The target is a bacterial SPOR domain-containing protein: MPDAVKSRYVIQLERPGERVDMEFVRALLGGTGVELDAEYGPVPVNPGLGRFVVRGFASPEARALAERIPGIKFFADARQQPVD

The starting binder is a nanobody: QVQLVESGGGSVQAGGSLRLSCAASGNTSNLVLRGWFRQGPGKEREGVASILLDVGLPYYTDSVKGRFTISQDNAKNTIYLQMNSLKPEDTAMYFCAGVDKSYGPYRELGEYKYWGRGTQVTVSS

A model of the two together, with the target as the first chain:
Amino acid sequence: MPDAVKSRYVIQLERPGERVDMEFVRALLGGTGVELDAEYGPVPVNPGLGRFVVRGFASPEARALAERIPGIKFFADARQQPVD
Amino acid sequence: QVQLVESGGGSVQAGGSLRLSCAASGNTSNLVLRGWFRQGPGKEREGVASILLDVGLPYYTDSVKGRFTISQDNAKNTIYLQMNSLKPEDTAMYFCAGVDKSYGPYRELGEYKYWGRGTQVTVSS
Repeated sequence: MPDAVKSRYVIQLERPGERVDMEFVRALLGGTGVELDAEYGPVPVNPGLGRFVVRGFASPEARALAERIPGIKFFADARQQPVD
Repeated sequence: QVQLVESGGGSVQAGGSLRLSCAASGNTSNLVLRGWFRQGPGKEREGVASILLDVGLPYYTDSVKGRFTISQDNAKNTIYLQMNSLKPEDTAMYFCAGVDKSYGPYRELGEYKYWGRGTQVTVSS
């Protein structure tokens, strides 16, 4: 079965000393194929450490490219919902 | 507007445990992140733990990792901070805080917009 379907992720950036706004994130992830969700700007999950999250969609290839960038981690963005 | 109310603070000996609660009321539909900050005597306020509400993903500052656990109960609109293995260095006023959803392609950096009044935690040696 092909696994090329894009999945939605929480994308964590740890960039101490940087002003992490959406323009910065777009520049950093440009060329990876990650499609950022513009409705969810950088959320300061630990601003003292320069740690922020954004949301986006990525194929496995786009994720692999993005994860090579220092300070980038991906987490599943599956909303907490009841399971049948 | 969102109102945040902390409870559960108190005094405990080193090595003890406390559980903080933060109830949210008002229009909470735009909250995307809730967390805990603390401010000790003569220190700047620092982030302790946070949780992304829709996916339940927690984050911690290094000094509390492995000792503190943040969690949520969406039915009660409440987050918790379970604090184990408390140290005198954990003595602080603890505040809960919330971040609104950001909008648009050039949105400014999200900020903690809502704050509780705080609850005191005191850890004696």

Both chains are numbered sequentially, with no antibody scheme. The site centres on a target strand, Val43 to Asn46, with nearby Arg51, Arg55, Phe75 and flanking loops. Every structure and effect here comes from a prediction model, and no binding was measured.

## Trial 1: CDR2 and CDR3

Binder Leu52 and Tyr59 rest on target Val45, while Gly110 and Tyr112 hydrogen-bond to the backbone of target Pro42 and Pro44. What does Leu52Lys + Tyr59Phe + Gly110Leu + Tyr112His do?

The variant is a much poorer predicted binder, with no reliable placement on the target. Lysine may suit the nonpolar valine badly, but no swap is isolated.

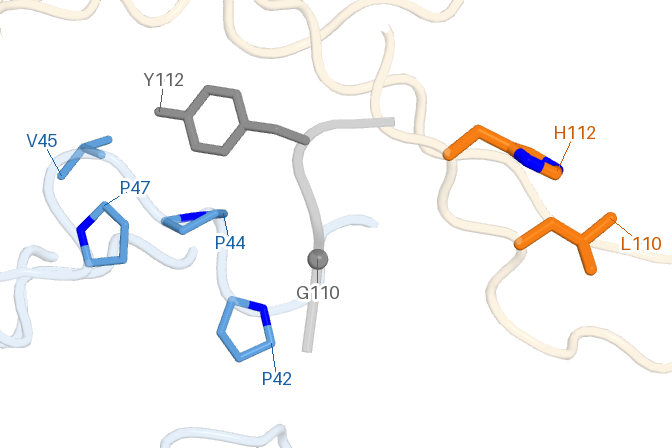
Tyr112His and Gly110Leu, overlaid on the earlier pose near target Pro42, Pro44 and Pro47, with old side chains gray, new ones orange and target residues blue. Here and below, any dashes link polar atoms that lie close in one sampled model; the description keeps to bonds found in a majority of the models.

## Trial 2: Position 112

Binder Tyr112 also lies against target Pro44 and Pro47. Can isoleucine stand in, as Tyr112Ile?

It is predicted to bind worse, and its pose is uncertain. Losing the ring and its hydrogen-bonding hydroxyl probably matters.

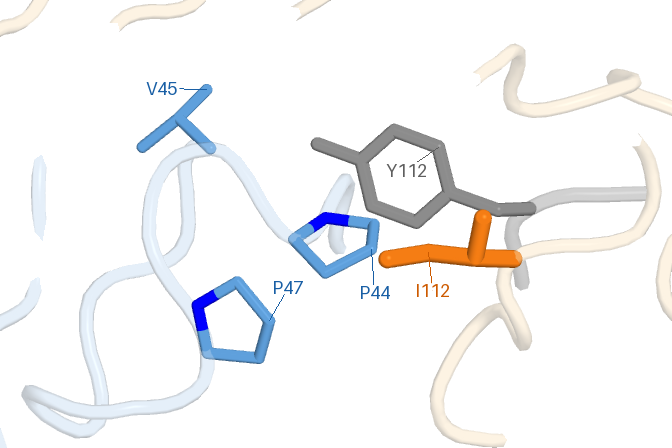
Tyr112Ile beside target Pro44, Val45 and Pro47.

## Trial 3: Position 33

In CDR1, Leu33 covers target Val43, Pro44 and Val45. How does the larger side chain of Leu33Phe fare?

The modelled interface deteriorates sharply, leaving no dependable pose. A rigid ring may crowd the strand.

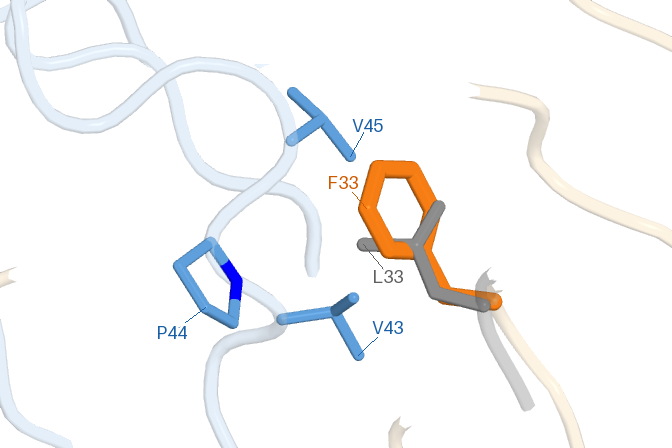
Leu33Phe beside target Val43, Pro44 and Val45.

## Trial 4: Position 50

Binder Ser50 hydrogen-bonds to the backbone of target Val45. What happens with Ser50Tyr, which also offers a hydroxyl?

Predicted binding is far worse, and the binder cannot be placed with confidence. Tyrosine likely holds its hydroxyl too far out and needs too much room.

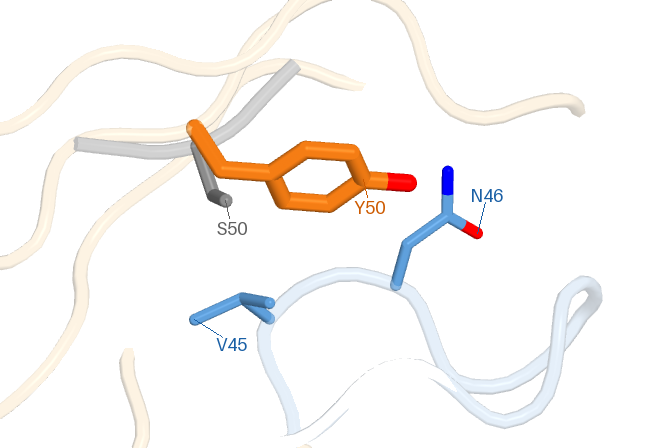
Ser50Tyr near target Val45 and Asn46.

## Trial 5: CDR1 and CDR3

Binder Leu33 lies on the target strand, Ser102 grazes target Glu39 to Gly41, Pro105 has no steady partner, and Leu109 meets target Phe52. What about Leu33Ile + Ser102Tyr + Pro105Leu + Leu109Tyr?

This is a poorer predicted binder. Its pose is too uncertain for contacts to explain why.

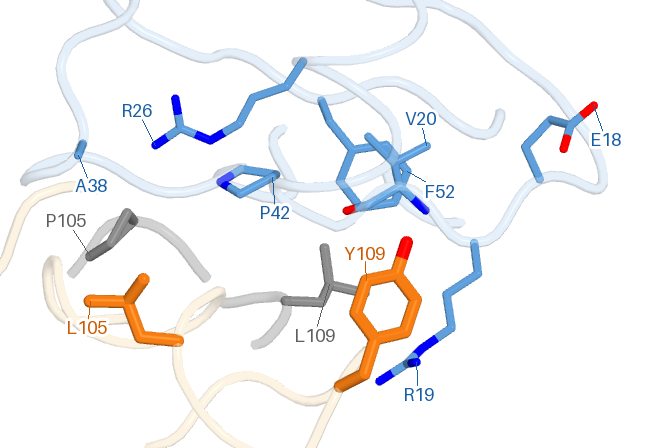
Leu109Tyr and Pro105Leu, overlaid on the earlier pose near target Val20, Pro42 and Phe52.

## Trial 6: Position 109

Binder Leu109 makes a nonpolar contact with target Phe52. What does a charge do here, in Leu109Arg?

The modelled interface improves, and this becomes the working design. Arg109 still touches Phe52 and adds a hydrogen bond to the backbone of target Val20. Its long stem plausibly replaces leucine while its tip reaches a new partner.

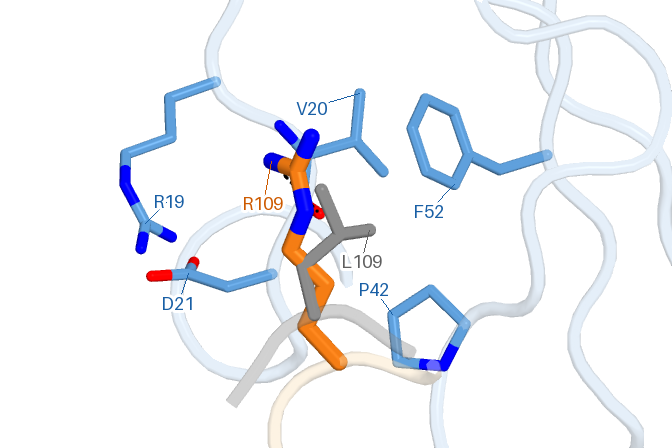
Leu109Arg among target Arg19, Val20, Pro42 and Phe52.

## Trial 7: Position 112 with Arg109

Binder Tyr112 still touches and hydrogen-bonds to target Pro44. Does Tyr112Ile behave differently now?

It is predicted to bind much worse, again without a trustworthy pose. Arg109 apparently cannot replace the tyrosine's hold.

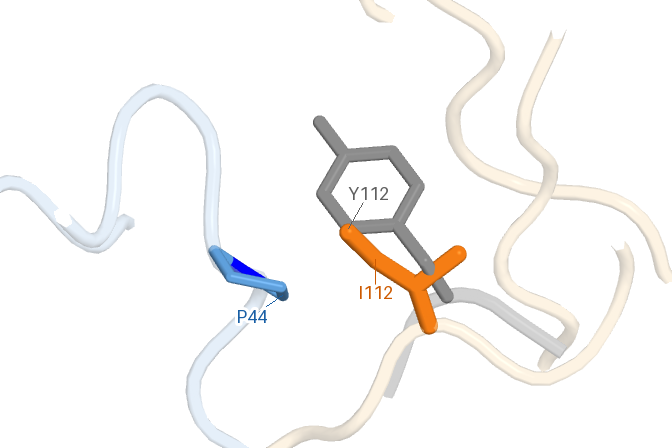
Tyr112Ile beside target Pro44.

## Trial 8: Position 110

Binder Gly110 meets target Pro42 through a backbone hydrogen bond. What follows from adding a side chain with Gly110Tyr?

We get a better predicted binder, which is carried forward. Tyr110 keeps that bond, lies against target Tyr40, Gly41 and Val43, and hydrogen-bonds to the backbone of Glu39 and Gly41. Binder Glu108 also gains a salt bridge to target Arg19. The ring seems to cover surface that glycine left bare.

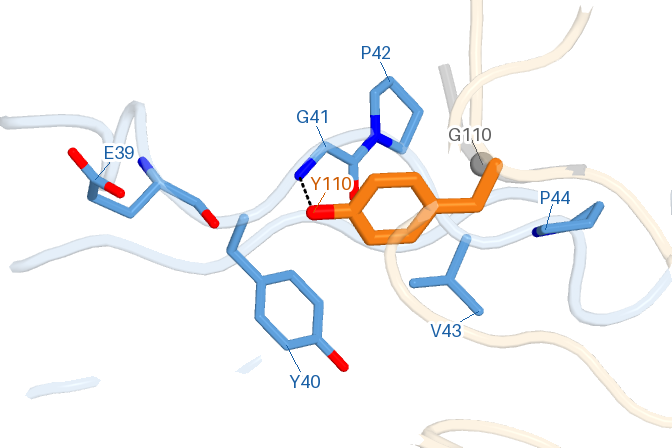
Gly110Tyr along target Glu39 to Pro44.

## Trial 9: A valine at 33

Binder Leu33 now touches target Val43 and Val45. How does the shorter Leu33Val compare?

It is predicted to bind worse. Val33 reaches only Val43, which its neighbour Val32 stops touching. In this pose, leucine's length appears to fit best.

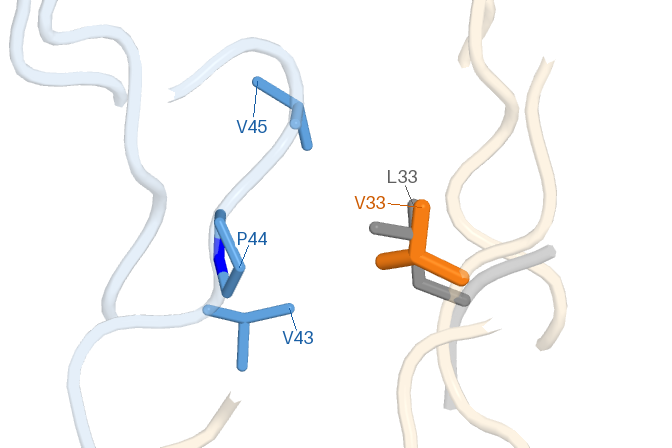
Leu33Val beside target Val43, Pro44 and Val45.

## Trial 10: Position 34 and CDR3

Binder Arg34 has no steady partner, Glu108 pairs with target Arg19, Tyr110 covers target Tyr40 and Val43, and Tyr112 holds target Pro44. What comes of Arg34Met + Glu108Tyr + Tyr110Gly + Tyr112Ile?

The modelled interface deteriorates greatly. Met34 makes no lasting contact, and the other new residues only brush the target. Losing both tyrosines and the salt bridge is a likely cause, though their shares are unknown.

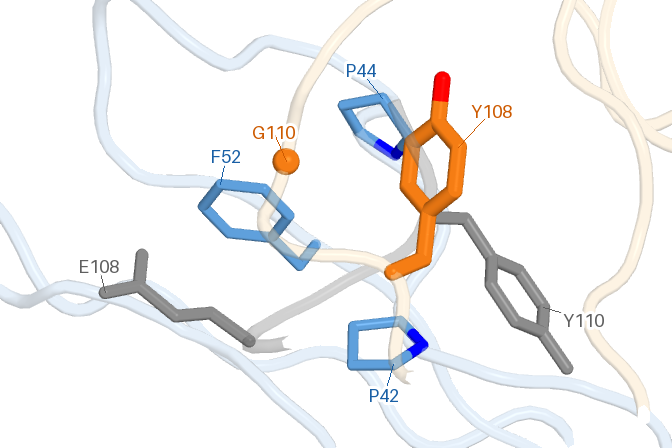
Tyr110Gly and Glu108Tyr near target Pro42, Pro44 and Phe52, with the old binder overlaid on the new pose.

## Trial 11: Position 112 with Tyr110

Binder Tyr112 spans target Pro44 and Pro47. With Tyr110 nearby, what does Tyr112Ile do?

The result is a poorer predicted binder. Ile112 hardly reaches either proline and cannot make the side-chain hydrogen bond, which probably loosens CDR3's hold.

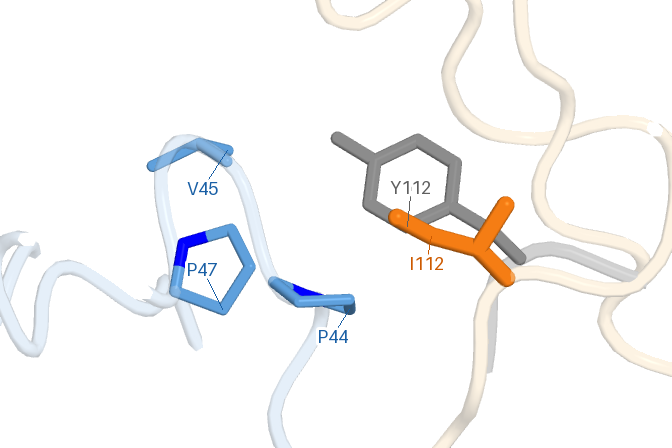
Tyr112Ile near target Pro44, Val45 and Pro47.

## Trial 12: Along CDR3

Binder Val99 touches target Pro44, Pro105 has no regular contact, Glu108 pairs with target Arg19, and Tyr110 lines the target's Glu39 loop. How does Val99Glu + Pro105Ser + Glu108Gly + Tyr110Gly fare?

It is predicted to bind far worse. The pose moves, Gly110 just skims target Pro47, and the other new residues find no stable partners. Lost contacts and a floppier loop could both contribute.

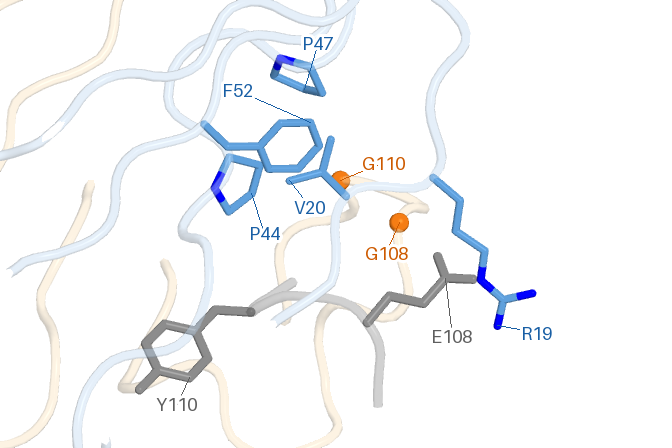
Tyr110Gly and Glu108Gly near target Arg19, Pro44 and Pro47, with the old binder overlaid on the new pose.

## Trial 13: Position 55

In CDR2, Val55 sits against target Val10 and Asp77. What does a polar ring do, in Val55His?

The modelled interface deteriorates markedly. Yet His55 keeps both partners, adds target Ala78 and hydrogen-bonds to the backbone of Ala76. These contacts do not explain the outcome.

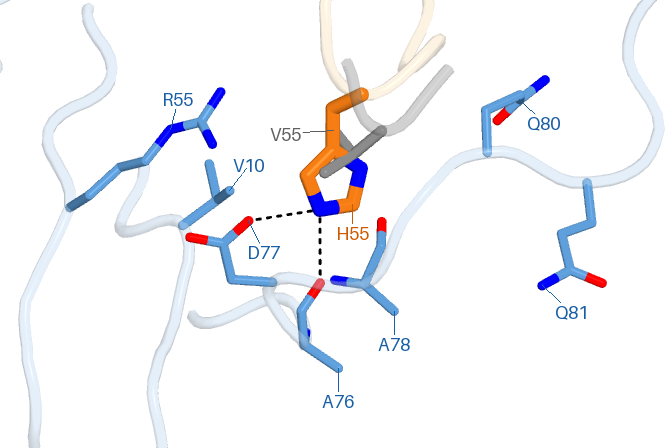
Val55His among target Val10, Ala76, Asp77 and Ala78.

## Trial 14: Position 54

Binder Asp54 forms a salt bridge with target Arg55 but sits near the like charge of target Asp77. Is Asp54Ser a good trade?

It makes a much poorer predicted binder. Ser54 hydrogen-bonds to Arg55 and, through its backbone, to target Arg79. The salt bridge seems to outweigh the repulsion.

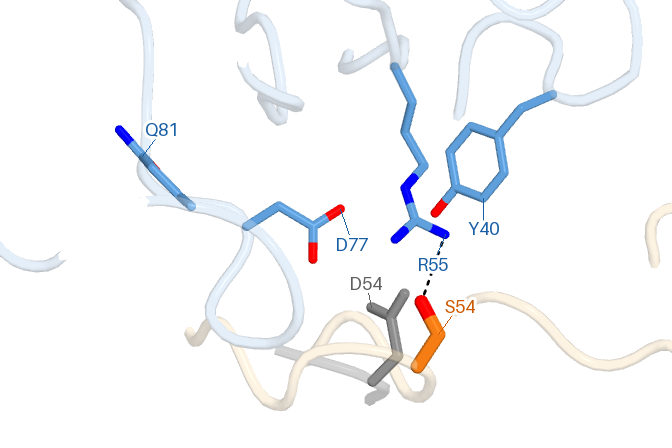
Asp54Ser near target Arg55 and Asp77.

## Trial 15: A phenylalanine at 112

Binder Tyr112 touches target Pro44 and Pro47 and bonds to the Pro44 backbone. Is the ring alone enough, in Tyr112Phe?

Predicted binding is worse. Phe112 touches both prolines but loses the hydrogen bond, suggesting that the hydroxyl matters in this pose.

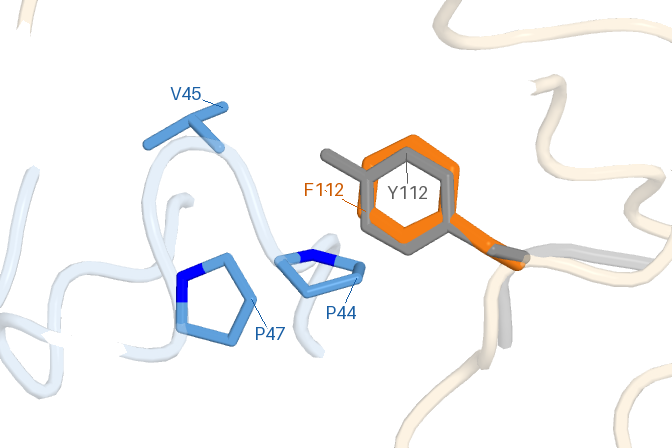
Tyr112Phe beside target Pro44, Val45 and Pro47.

## Trial 16: Across the loops

Binder Leu33 and Tyr112 lie on the target's Val43 to Pro47 stretch, and Arg107 has no steady partner. Binder Tyr59 touches target Val45 and Arg51 and hydrogen-bonds to target Gln12. What do you expect from Leu33Val + Tyr59Gln + Arg107Ser + Tyr112Ile?

It is predicted to bind better and becomes the working design. The pose shifts, and Gln59 hydrogen-bonds to Arg51 and the Val45 backbone. Val33 only grazes the strand, Ser107 stays free, and Ile112 rests on Pro47.

Leu33Val and Tyr112Ile each worsened the prediction alone, so context matters. The new glutamine bonds may support a pose that tolerates them, but neither Tyr59Gln nor Arg107Ser is tested separately.

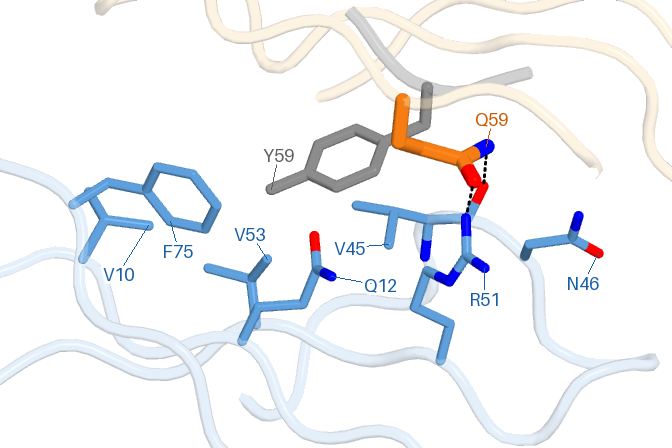
Tyr59Gln among target Gln12, Val45 and Arg51.

## Trial 17: Position 113

Binder Lys113 has no lasting contact with the target. Does Lys113Arg change anything?

The modelled interface is about as good as before, and the working design keeps lysine. Arg113 also finds no partner, which probably explains the tie.

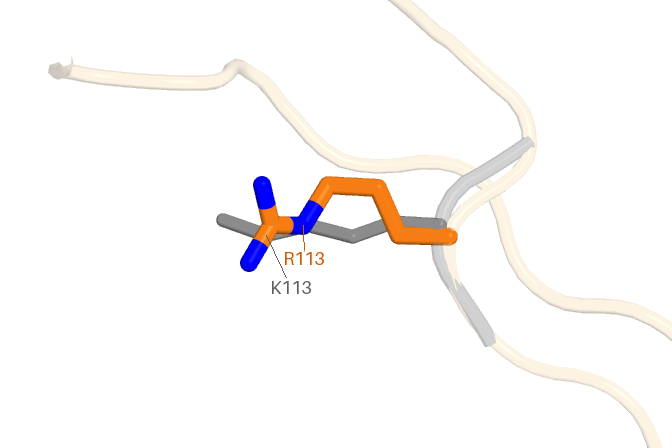
Lys113Arg, with no target residue close enough to draw.

## What the target asks of a binder

The best design comes from trial 16 and carries Leu33Val + Tyr59Gln + Arg107Ser + Leu109Arg + Gly110Tyr + Tyr112Ile. It is a far better predicted binder than the start, with a confidently modelled interface.

Its sequence is: QVQLVESGGGSVQAGGSLRLSCAASGNTSNLVVRGWFRQGPGKEREGVASILLDVGLPQYTDSVKGRFTISQDNAKNTIYLQMNSLKPEDTAMYFCAGVDKSYGPYSERYEIKYWGRGTQVTVSS

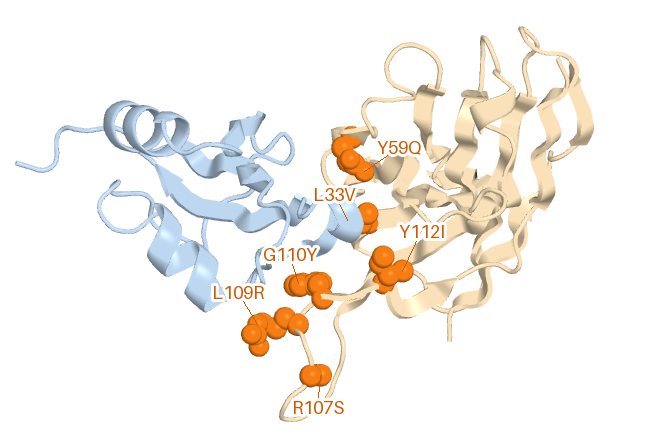
The final complex, with the target pale blue, the binder pale orange and side chains changed from the start as orange spheres.

In CDR2, the predictions favor a small hydrogen-bonding residue at binder position 50, facing the backbone of target Val45, and an acid at 54, facing target Arg55. Binder Gln59 bonds to target Val45 and Arg51, while nonpolar Leu52, Val55 and Leu57 cover target Val10, Ala78 and Phe75.

In CDR3, they favor tyrosine at 110 against target Gly41 and Val43, with binder Val99 on target Pro44. Arginine at 109 helps when introduced, though it has no steady contact in the final model. Positions 33 and 112 depend on context: leucine and tyrosine are preferred in single swaps, while valine and isoleucine serve in the final combination.

The predictions argue against bulky rings at binder positions 33 and 50, histidine at 55, removing the charge at 54, and combinations that return 110 to glycine.